# Reshaping a nanobody interface on Prp

The target is the ribosomal processing cysteine protease Prp from Clostridia.

Target sequence: MVRVEIFEDDAGRIAAFQVEGHAGFGESGEDLVCAAVSVLTQTAVLGLEHHLDASPEVEVDKGRLRCTLPVLTVKNAERAEVILRTMYLGLMAIAENYDQYIQVKMRRWTGC

Starting nanobody, numbered sequentially along the chain: EVQLVESGGGLVQAGGSLRLSCVASGIGIILLRMAWYRQPPGNERDWVATILSKYTNYADSVKGRFTVSRDNAKNTLYLQMNSLEPEDTATYYCWDDVHQIWGQGTLVTVSS

A model of the two together, with the target as the first chain:
Amino acid sequence: MVRVEIFEDDAGRIAAFQVEGHAGFGESGEDLVCAAVSVLTQTAVLGLEHHLDASPEVEVDKGRLRCTLPVLTVKNAERAEVILRTMYLGLMAIAENYDQYIQVKMRRWTGC
Amino acid sequence: EVQLVESGGGLVQAGGSLRLSCVASGIGIILLRMAWYRQPPGNERDWVATILSKYTNYADSVKGRFTVSRDNAKNTLYLQMNSLEPEDTATYYCWDDVHQIWGQGTLVTVSS
């Protein structure tokens, strides 16, 4: 099962996200979900790097990706929200039909 | 169809260096998360290094000695291995996180 945590700040904007757990060599449905989640979340990281003046803080290791927004100007915060909300919409679309392979949870961002 | 082909393995004396290559065929593979793993004789496959964009991470056992990098124009992932030790003897595998595929492996043997 792939686990995605989305962290929202007090304004309801996405401030960070974390992805962990792999289907690995599971059923073919699990492999598809892992690939889809990987593309959505990793492309969001590339989008943040490309469109923001400040790079996100990113931790990568085996089976885990954590991305945390830095302090942003108003303009860059709007860009980041569009990118990350689009990622979230894609993840929810996957979860709607594949809830045995993916779990998406919203959490309050506490700065850590 | 996406394929990964590792090369650059061989026999090297302890203290030596090798550079492994992983050439990807198919679309845009090197832009997202790629990794190196190794499988010592008679053991499980162990994580070595991960790269996503400019973000990298390494297993503690290779930190400071190994460097993962990539050349997007050549669709090639590299692993520069310095200060090799006999314990580094293994078959080294390239991993594509998006497509969930392994390469064939390249054997590295470090003699004392």

All structures and outcomes here are computed predictions, plausible but unconfirmed by measurement.

## CDR2 and its neighbors

Trial 1 combines K54G and Y55R. The binder's Lys54 hydrogen-bonds to target Ser55, while its Tyr55 rests on target Glu49 and Val58 and hydrogen-bonds to Glu49 and the Pro56 backbone. Predicted binding strongly favors the running best, here the starting design. The variant finds no reliable placement, so its contacts can't explain why.

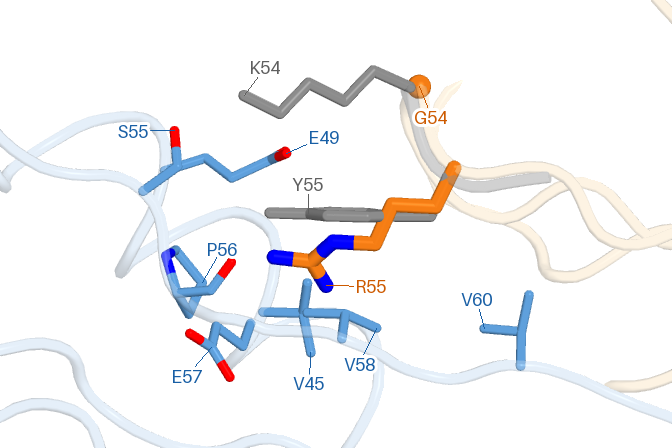
Y55R and K54G overlaid on the earlier pose near target Glu49, Ser55 and Val58, with old side chains gray, new ones orange and target residues blue. In every panel, a dashed line is a polar contact in that particular model; the text follows the consensus of the predictions, so the two can differ.

Trial 2 is L52F, where leucine touches target Gln42 and Val60. The modelled interface is likely better, and this becomes the running best. Phenylalanine keeps both partners and adds target Val45, Leu46, Val58 and Leu65, although binder Trp102 leaves target Phe25. The ring probably covers a hydrophobic patch that leucine only partly fills.

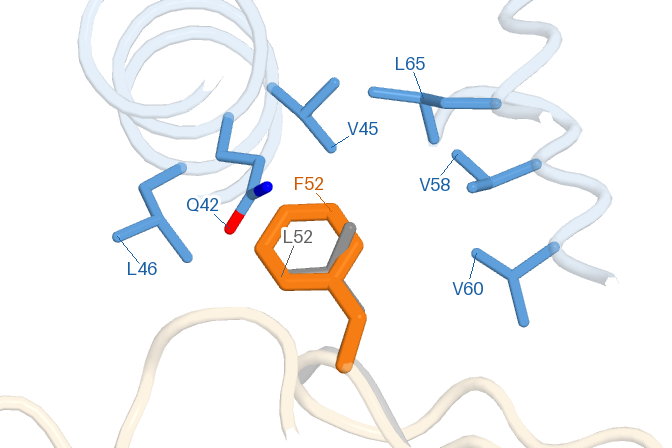
L52F with target Gln42, Val45, Leu46, Val58, Val60 and Leu65.

Trial 3, T50Y, replaces a threonine lying against target Val60. This form is predicted to perform far worse than the running best. No dependable pose emerges; tyrosine may simply be too bulky here.

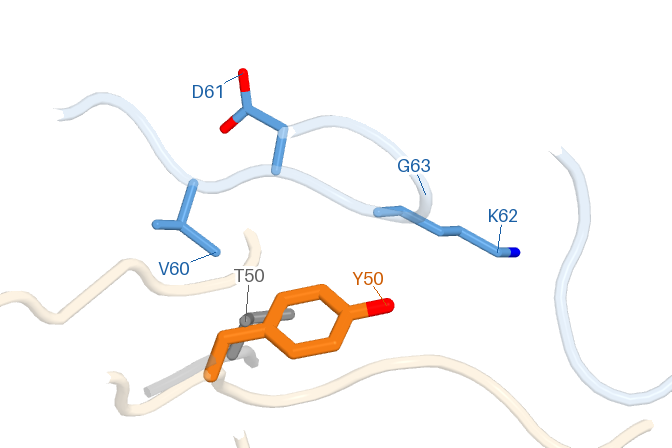
T50Y beside target Val60, Asp61 and Lys62.

Trial 4 makes R33N, T50K, F52V and N57Y. Binder Arg33 hydrogen-bonds to target Gln42 and the Arg64 backbone, Thr50 and Phe52 touch target Val60, and Asn57 both touches it and bonds to its backbone. Computed affinity trails the running best by a wide margin. The pose is uncertain, perhaps because three partners of Val60 change at once.

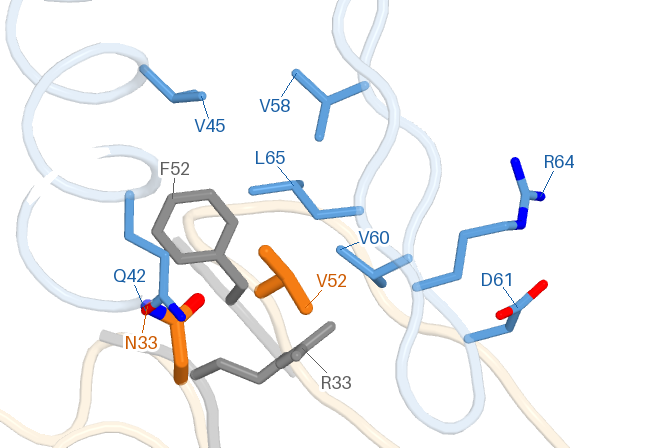
F52V and R33N overlaid on the earlier pose near target Gln42, Val60 and Arg64.

Trial 5 brings L32H, S53N, K54G and Y55W. Binder Leu32 touches target Gln42 and Leu46, Ser53 and Tyr55 bond to target Glu49, and Lys54 bonds to target Ser55. The running best has a large predicted advantage. With no trustworthy pose, no swap can be singled out.

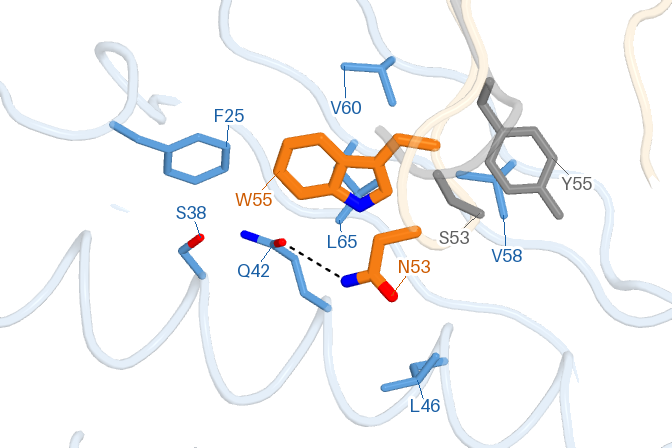
Y55W and S53N with target Gln42, Leu46 and Val58.

Trial 6 pairs Y55M with N57W, replacing the tyrosine on target Glu49 and Val58 and the asparagine on target Val60. The modelled interface is likely much worse than the running best's. The placement is again unresolved, though neither new side chain could readily reproduce the old hydrogen bonds.

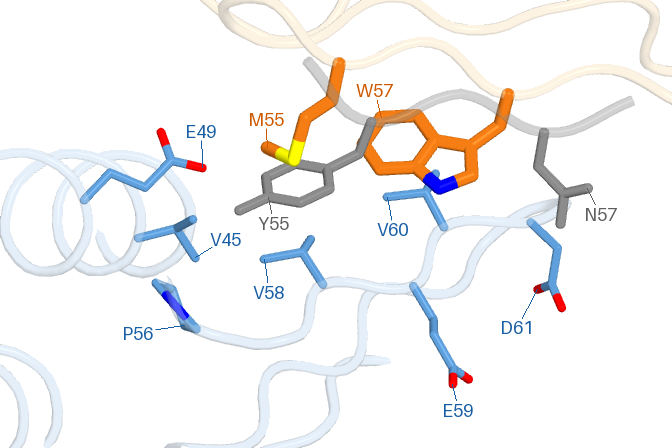
Y55M and N57W near target Glu49, Val58 and Val60.

## The Val60 strand and the Gln42 helix

Trial 7 combines N57D and D97S. Binder Asn57 bonds to the target Val60 backbone, and CDR3's Asp97 to target Ser38 and Gln42. The variant is predicted to perform far worse. Asp57 loses the backbone bond and sits near target Asp61, where like charges probably repel, while Ser97 keeps only the Gln42 bond. Either could be costly.

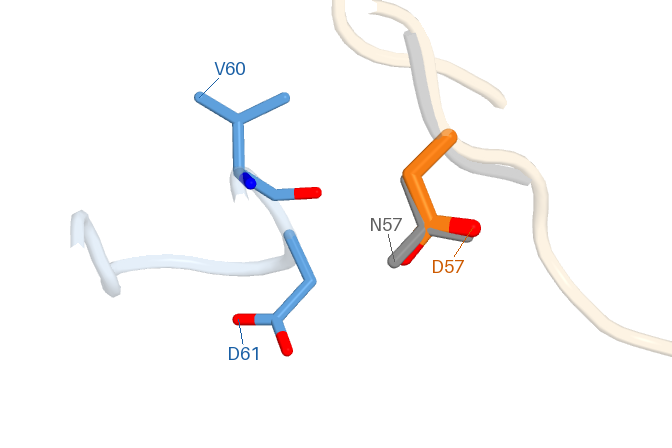
N57D beside target Val60 and Asp61.

Trial 8 tests N57W alone, again replacing the asparagine bonded to target Val60. Expected affinity falls far short of the running best. Tryptophan bonds to the target Val58 backbone and lies across Val58, Glu59 and Val60, but binder Phe52 loses target Val58, Val60 and Leu65. The big ring seems to gain its contacts at a neighbor's expense.

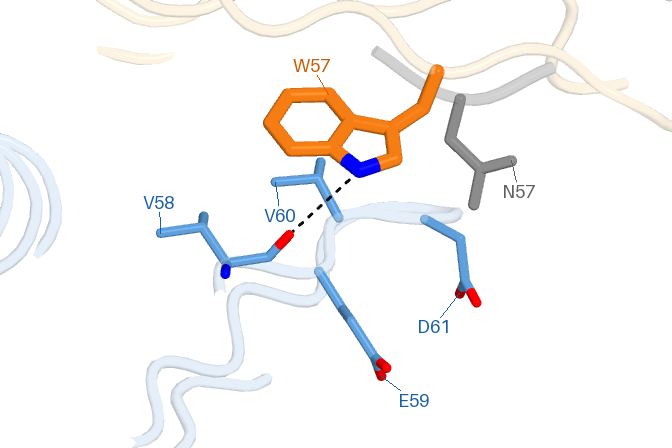
N57W along target Val58, Glu59, Val60 and Asp61.

Trial 9 makes I29A, F52L, S53L and Q100G. Binder Ile29 has no lasting contact, Phe52 covers the hydrophobic patch, Ser53 bonds to target Glu49, and Gln100 touches target Asp31, Cys34 and Ala35. Predicted binding favors the running best. Leu53 picks up target Val45 and Leu46, but Leu52 reaches only Gln42, Val60 and Leu65, and Ala29 and Gly100 hold nothing. Lost packing probably outweighs the gain.

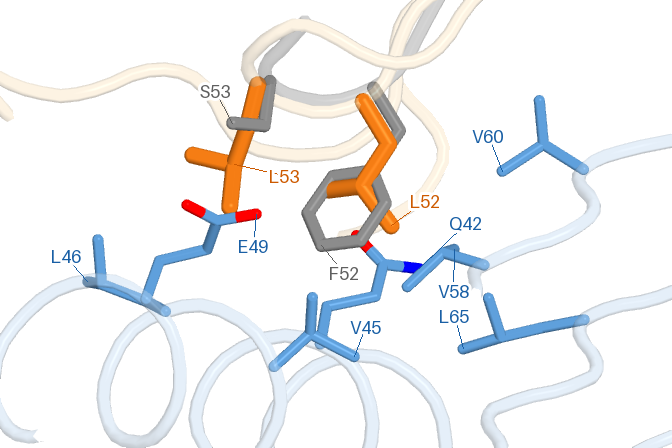
F52L and S53L with target Val45, Leu46, Glu49 and Val60.

Trial 10 pairs R33M with H99R. Binder Arg33 bonds to target Gln42 through its own backbone and also to the target Arg64 backbone; His99 has no regular partner. The modelled interface is likely better, making this the running best. Met33 keeps the Gln42 bond and settles against target Gln42, Val60 and Leu65, while Arg99 stays unengaged. Binder Asp97 gains a bond to target His22, and Phe52 loses target Val58. Methionine plausibly suits this nonpolar spot, but the two swaps aren't separated.

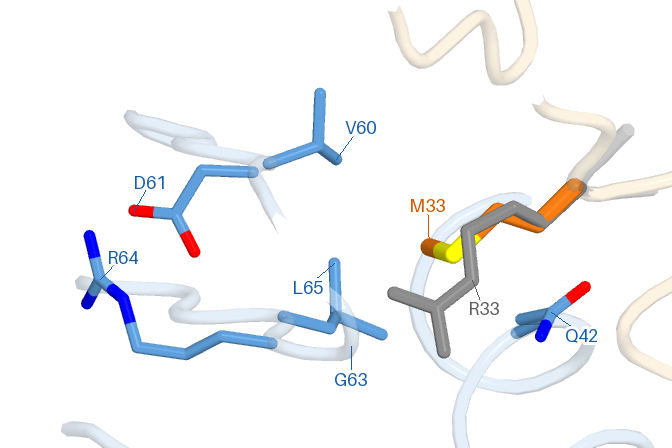
R33M with target Gln42, Val60, Arg64 and Leu65.

Trial 11 is L31I with S53M. Binder Leu31 makes no consistent contact, and Ser53 bonds to target Glu49. The variant is predicted to perform on a par with the running best, which stays. Ile31 grazes target Leu46 and Met53 leans on Leu46 and Glu49, but binder Phe52 and Tyr55 lose packing on those same residues. It looks like an even trade.

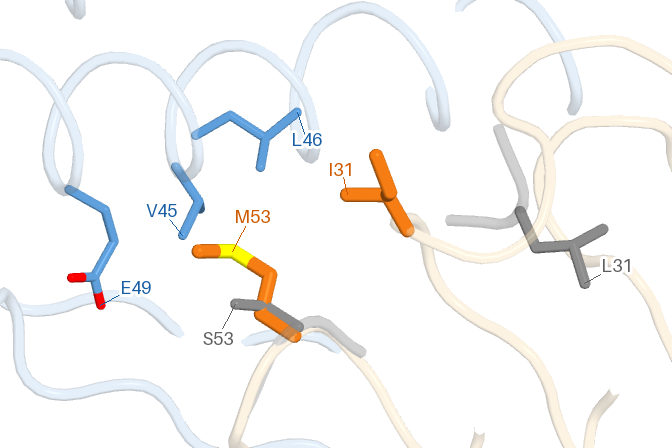
S53M and L31I near target Val45, Leu46 and Glu49.

## CDR3 and the hydrophobic patch

Trial 12 makes F52D, Y55H, D97E and Q100N. Binder Phe52 covers the patch, Tyr55 meets target Glu49 and Val58, Asp97 bonds to target His22, Ser38 and Gln42, and Gln100 rests around target Cys34. Computed affinity is far below the running best's. No pose is convincing; putting a charge on the hydrophobic patch is one suspect.

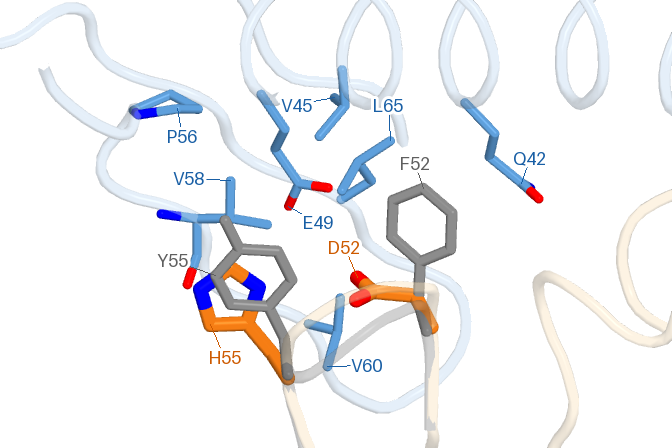
Y55H and F52D overlaid on the earlier pose near target Val45, Glu49 and Val60.

Trial 13, D97I, replaces only the aspartate bonded to target His22, Ser38 and Gln42. The predicted advantage goes to the running best, by a lot. Isoleucine merely touches His22. Its side chain cannot hydrogen-bond, which probably leaves this polar cluster unsatisfied.

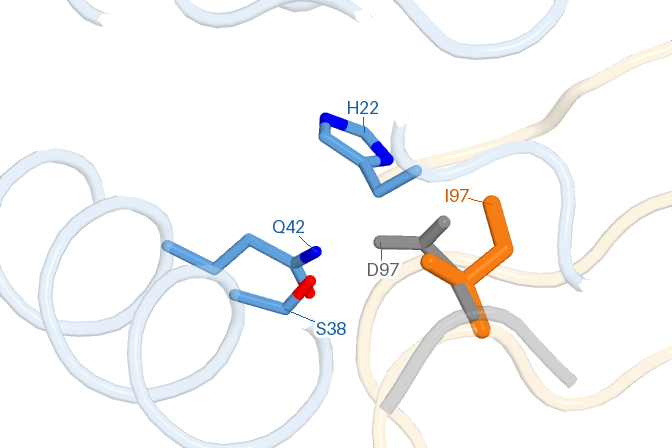
D97I with target His22, Ser38 and Gln42.

Trial 14 combines Y55E, N57I, D97Q and Q100T. The outgoing residues contact target Glu49 and Val58, Val60, the polar cluster, and the Cys34 region, respectively. The modelled interface is likely far worse. The binder shifts: Glu55 and Ile57 still touch the target strand but without hydrogen bonds, Gln97 misses target His22, and Thr100 disengages. These losses probably add up.

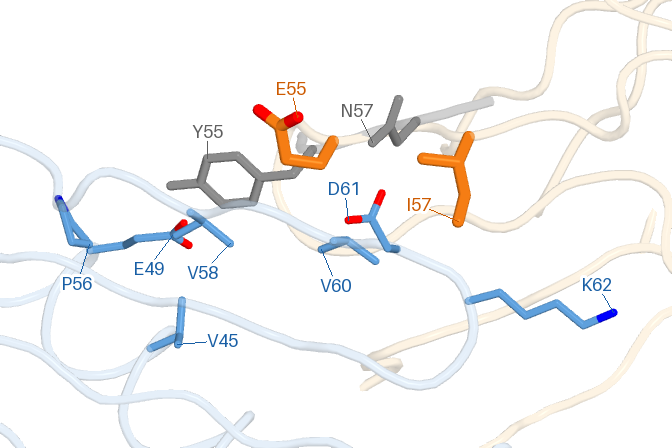
Y55E and N57I near target Glu49, Val58, Val60 and Asp61.

## CDR1 and CDR2 around Leu46

Trial 15 brings L32I, F52D, Y55D and D97S. Binder Leu32 touches target Gln42, Phe52 holds the patch, Tyr55 meets target Glu49 and Val58, and Asp97 serves the polar cluster. This form is predicted to fare far worse than the running best. Its placement is undetermined, but aspartates facing a hydrophobic patch and target Glu49 look unfavorable.

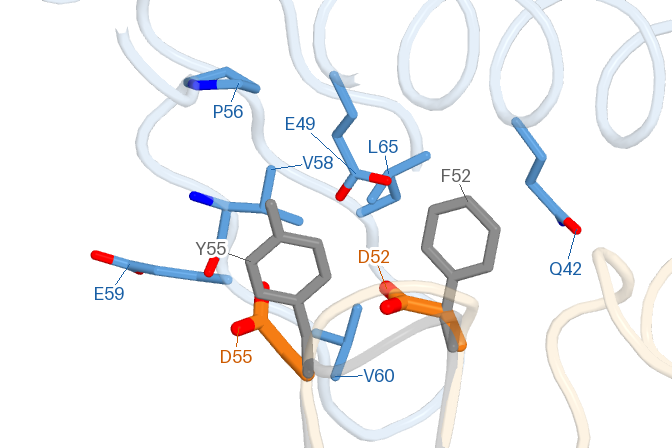
F52D and Y55D overlaid on the earlier pose near target Glu49, Val58 and Val60.

Trial 16 makes M33R, T50A, F52L and Y55I. Binder Met33, Thr50 and Phe52 all touch target Val60, Thr50 also bonds to the target Asp61 backbone, and Tyr55 meets target Glu49 and Val58. Expected affinity trails the running best badly. Arg33 trades packing for a bond to the Asp61 backbone, Ala50 only brushes Val60, Leu52 keeps just Gln42 and Val60, and Ile55 just Val58. Thinner hydrophobic coverage is the likely cause.

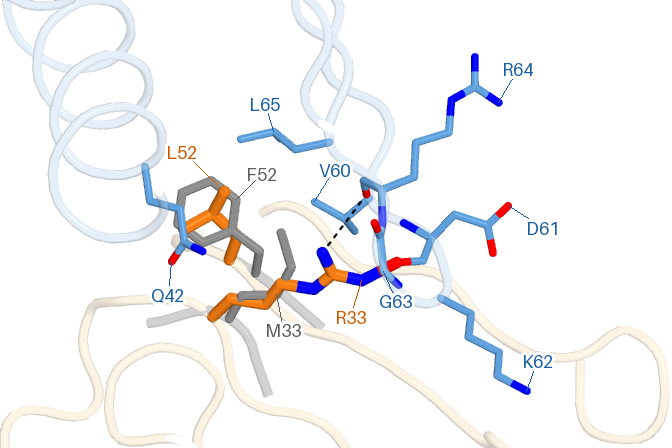
F52L and M33R with target Gln42, Val60, Asp61 and Leu65.

Trial 17 combines L32Y, S53M, Y55N and V98I. Binder Leu32 touches target Gln42, Ser53 and Tyr55 bond to target Glu49, and Val98 lies on target Ser38 and Val39. Predicted binding favors the variant, which becomes the running best. Tyr32 spans target Gln42 and Leu46 and bonds to Thr43. Met53 rests on target Leu46 and Glu49, Asn55 on Val58, and Ile98 keeps valine's partners; framework Arg45 also meets target Phe25. Better coverage of the helix may offset losing both Glu49 bonds, though no single swap can claim the gain.

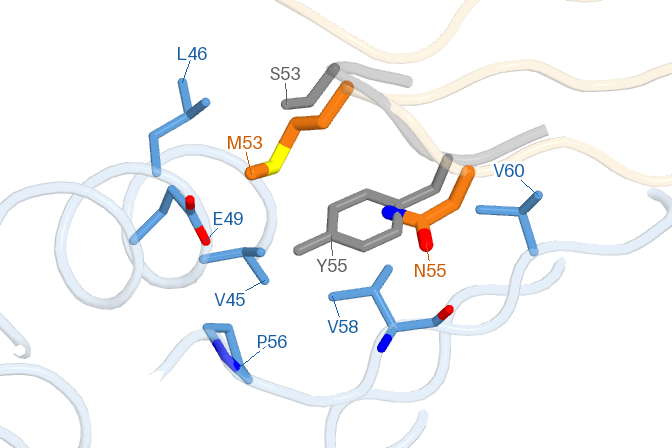
Y55N and S53M near target Leu46, Glu49 and Val58.

## What Prp wants from a binder

The best design overall carries L32Y, R33M, L52F, S53M, Y55N, V98I and H99R. It is predicted to bind far better than the start, with a confidently modelled interface.

Final sequence: EVQLVESGGGLVQAGGSLRLSCVASGIGIILYMMAWYRQPPGNERDWVATIFMKNTNYADSVKGRFTVSRDNAKNTLYLQMNSLEPEDTATYYCWDDIRQIWGQGTLVTVSS

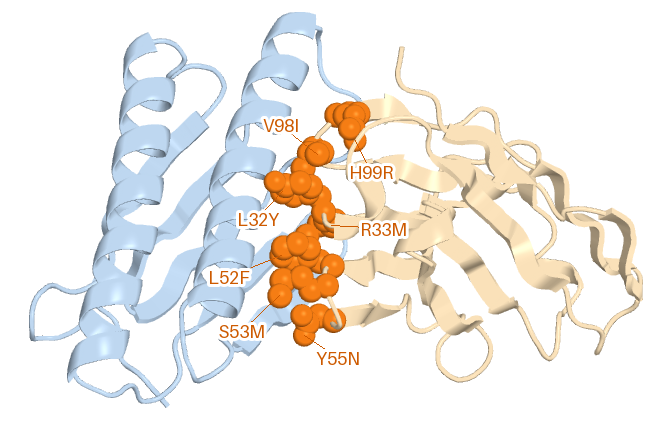
The final complex, with the target pale blue, the binder pale orange and side chains that differ from the start as orange spheres.

The predictions favor hydrophobic coverage of target Val45, Leu46, Val60 and Leu65. Phenylalanine at binder position 52 has the clearest support. Met33, Tyr32 and Met53 extend that coverage and Ile98 sits on target Val39, though all arrived alongside other swaps.

They also favor two compact polar anchors: binder Asp97 for target His22, Ser38 and Gln42, and binder Asn57 for the target Val60 backbone. A modest side chain like Thr50 suits the space beside Val60. Gln100 is probably worth keeping against the target Cys34 region, while hydrogen bonds to target Glu49 appear dispensable.

The predictions argue against bulky rings at binder positions 50 and 57 and a nonpolar side chain at 97. Less directly, they discourage shrinking or charging position 52 and placing an acid next to target Asp61.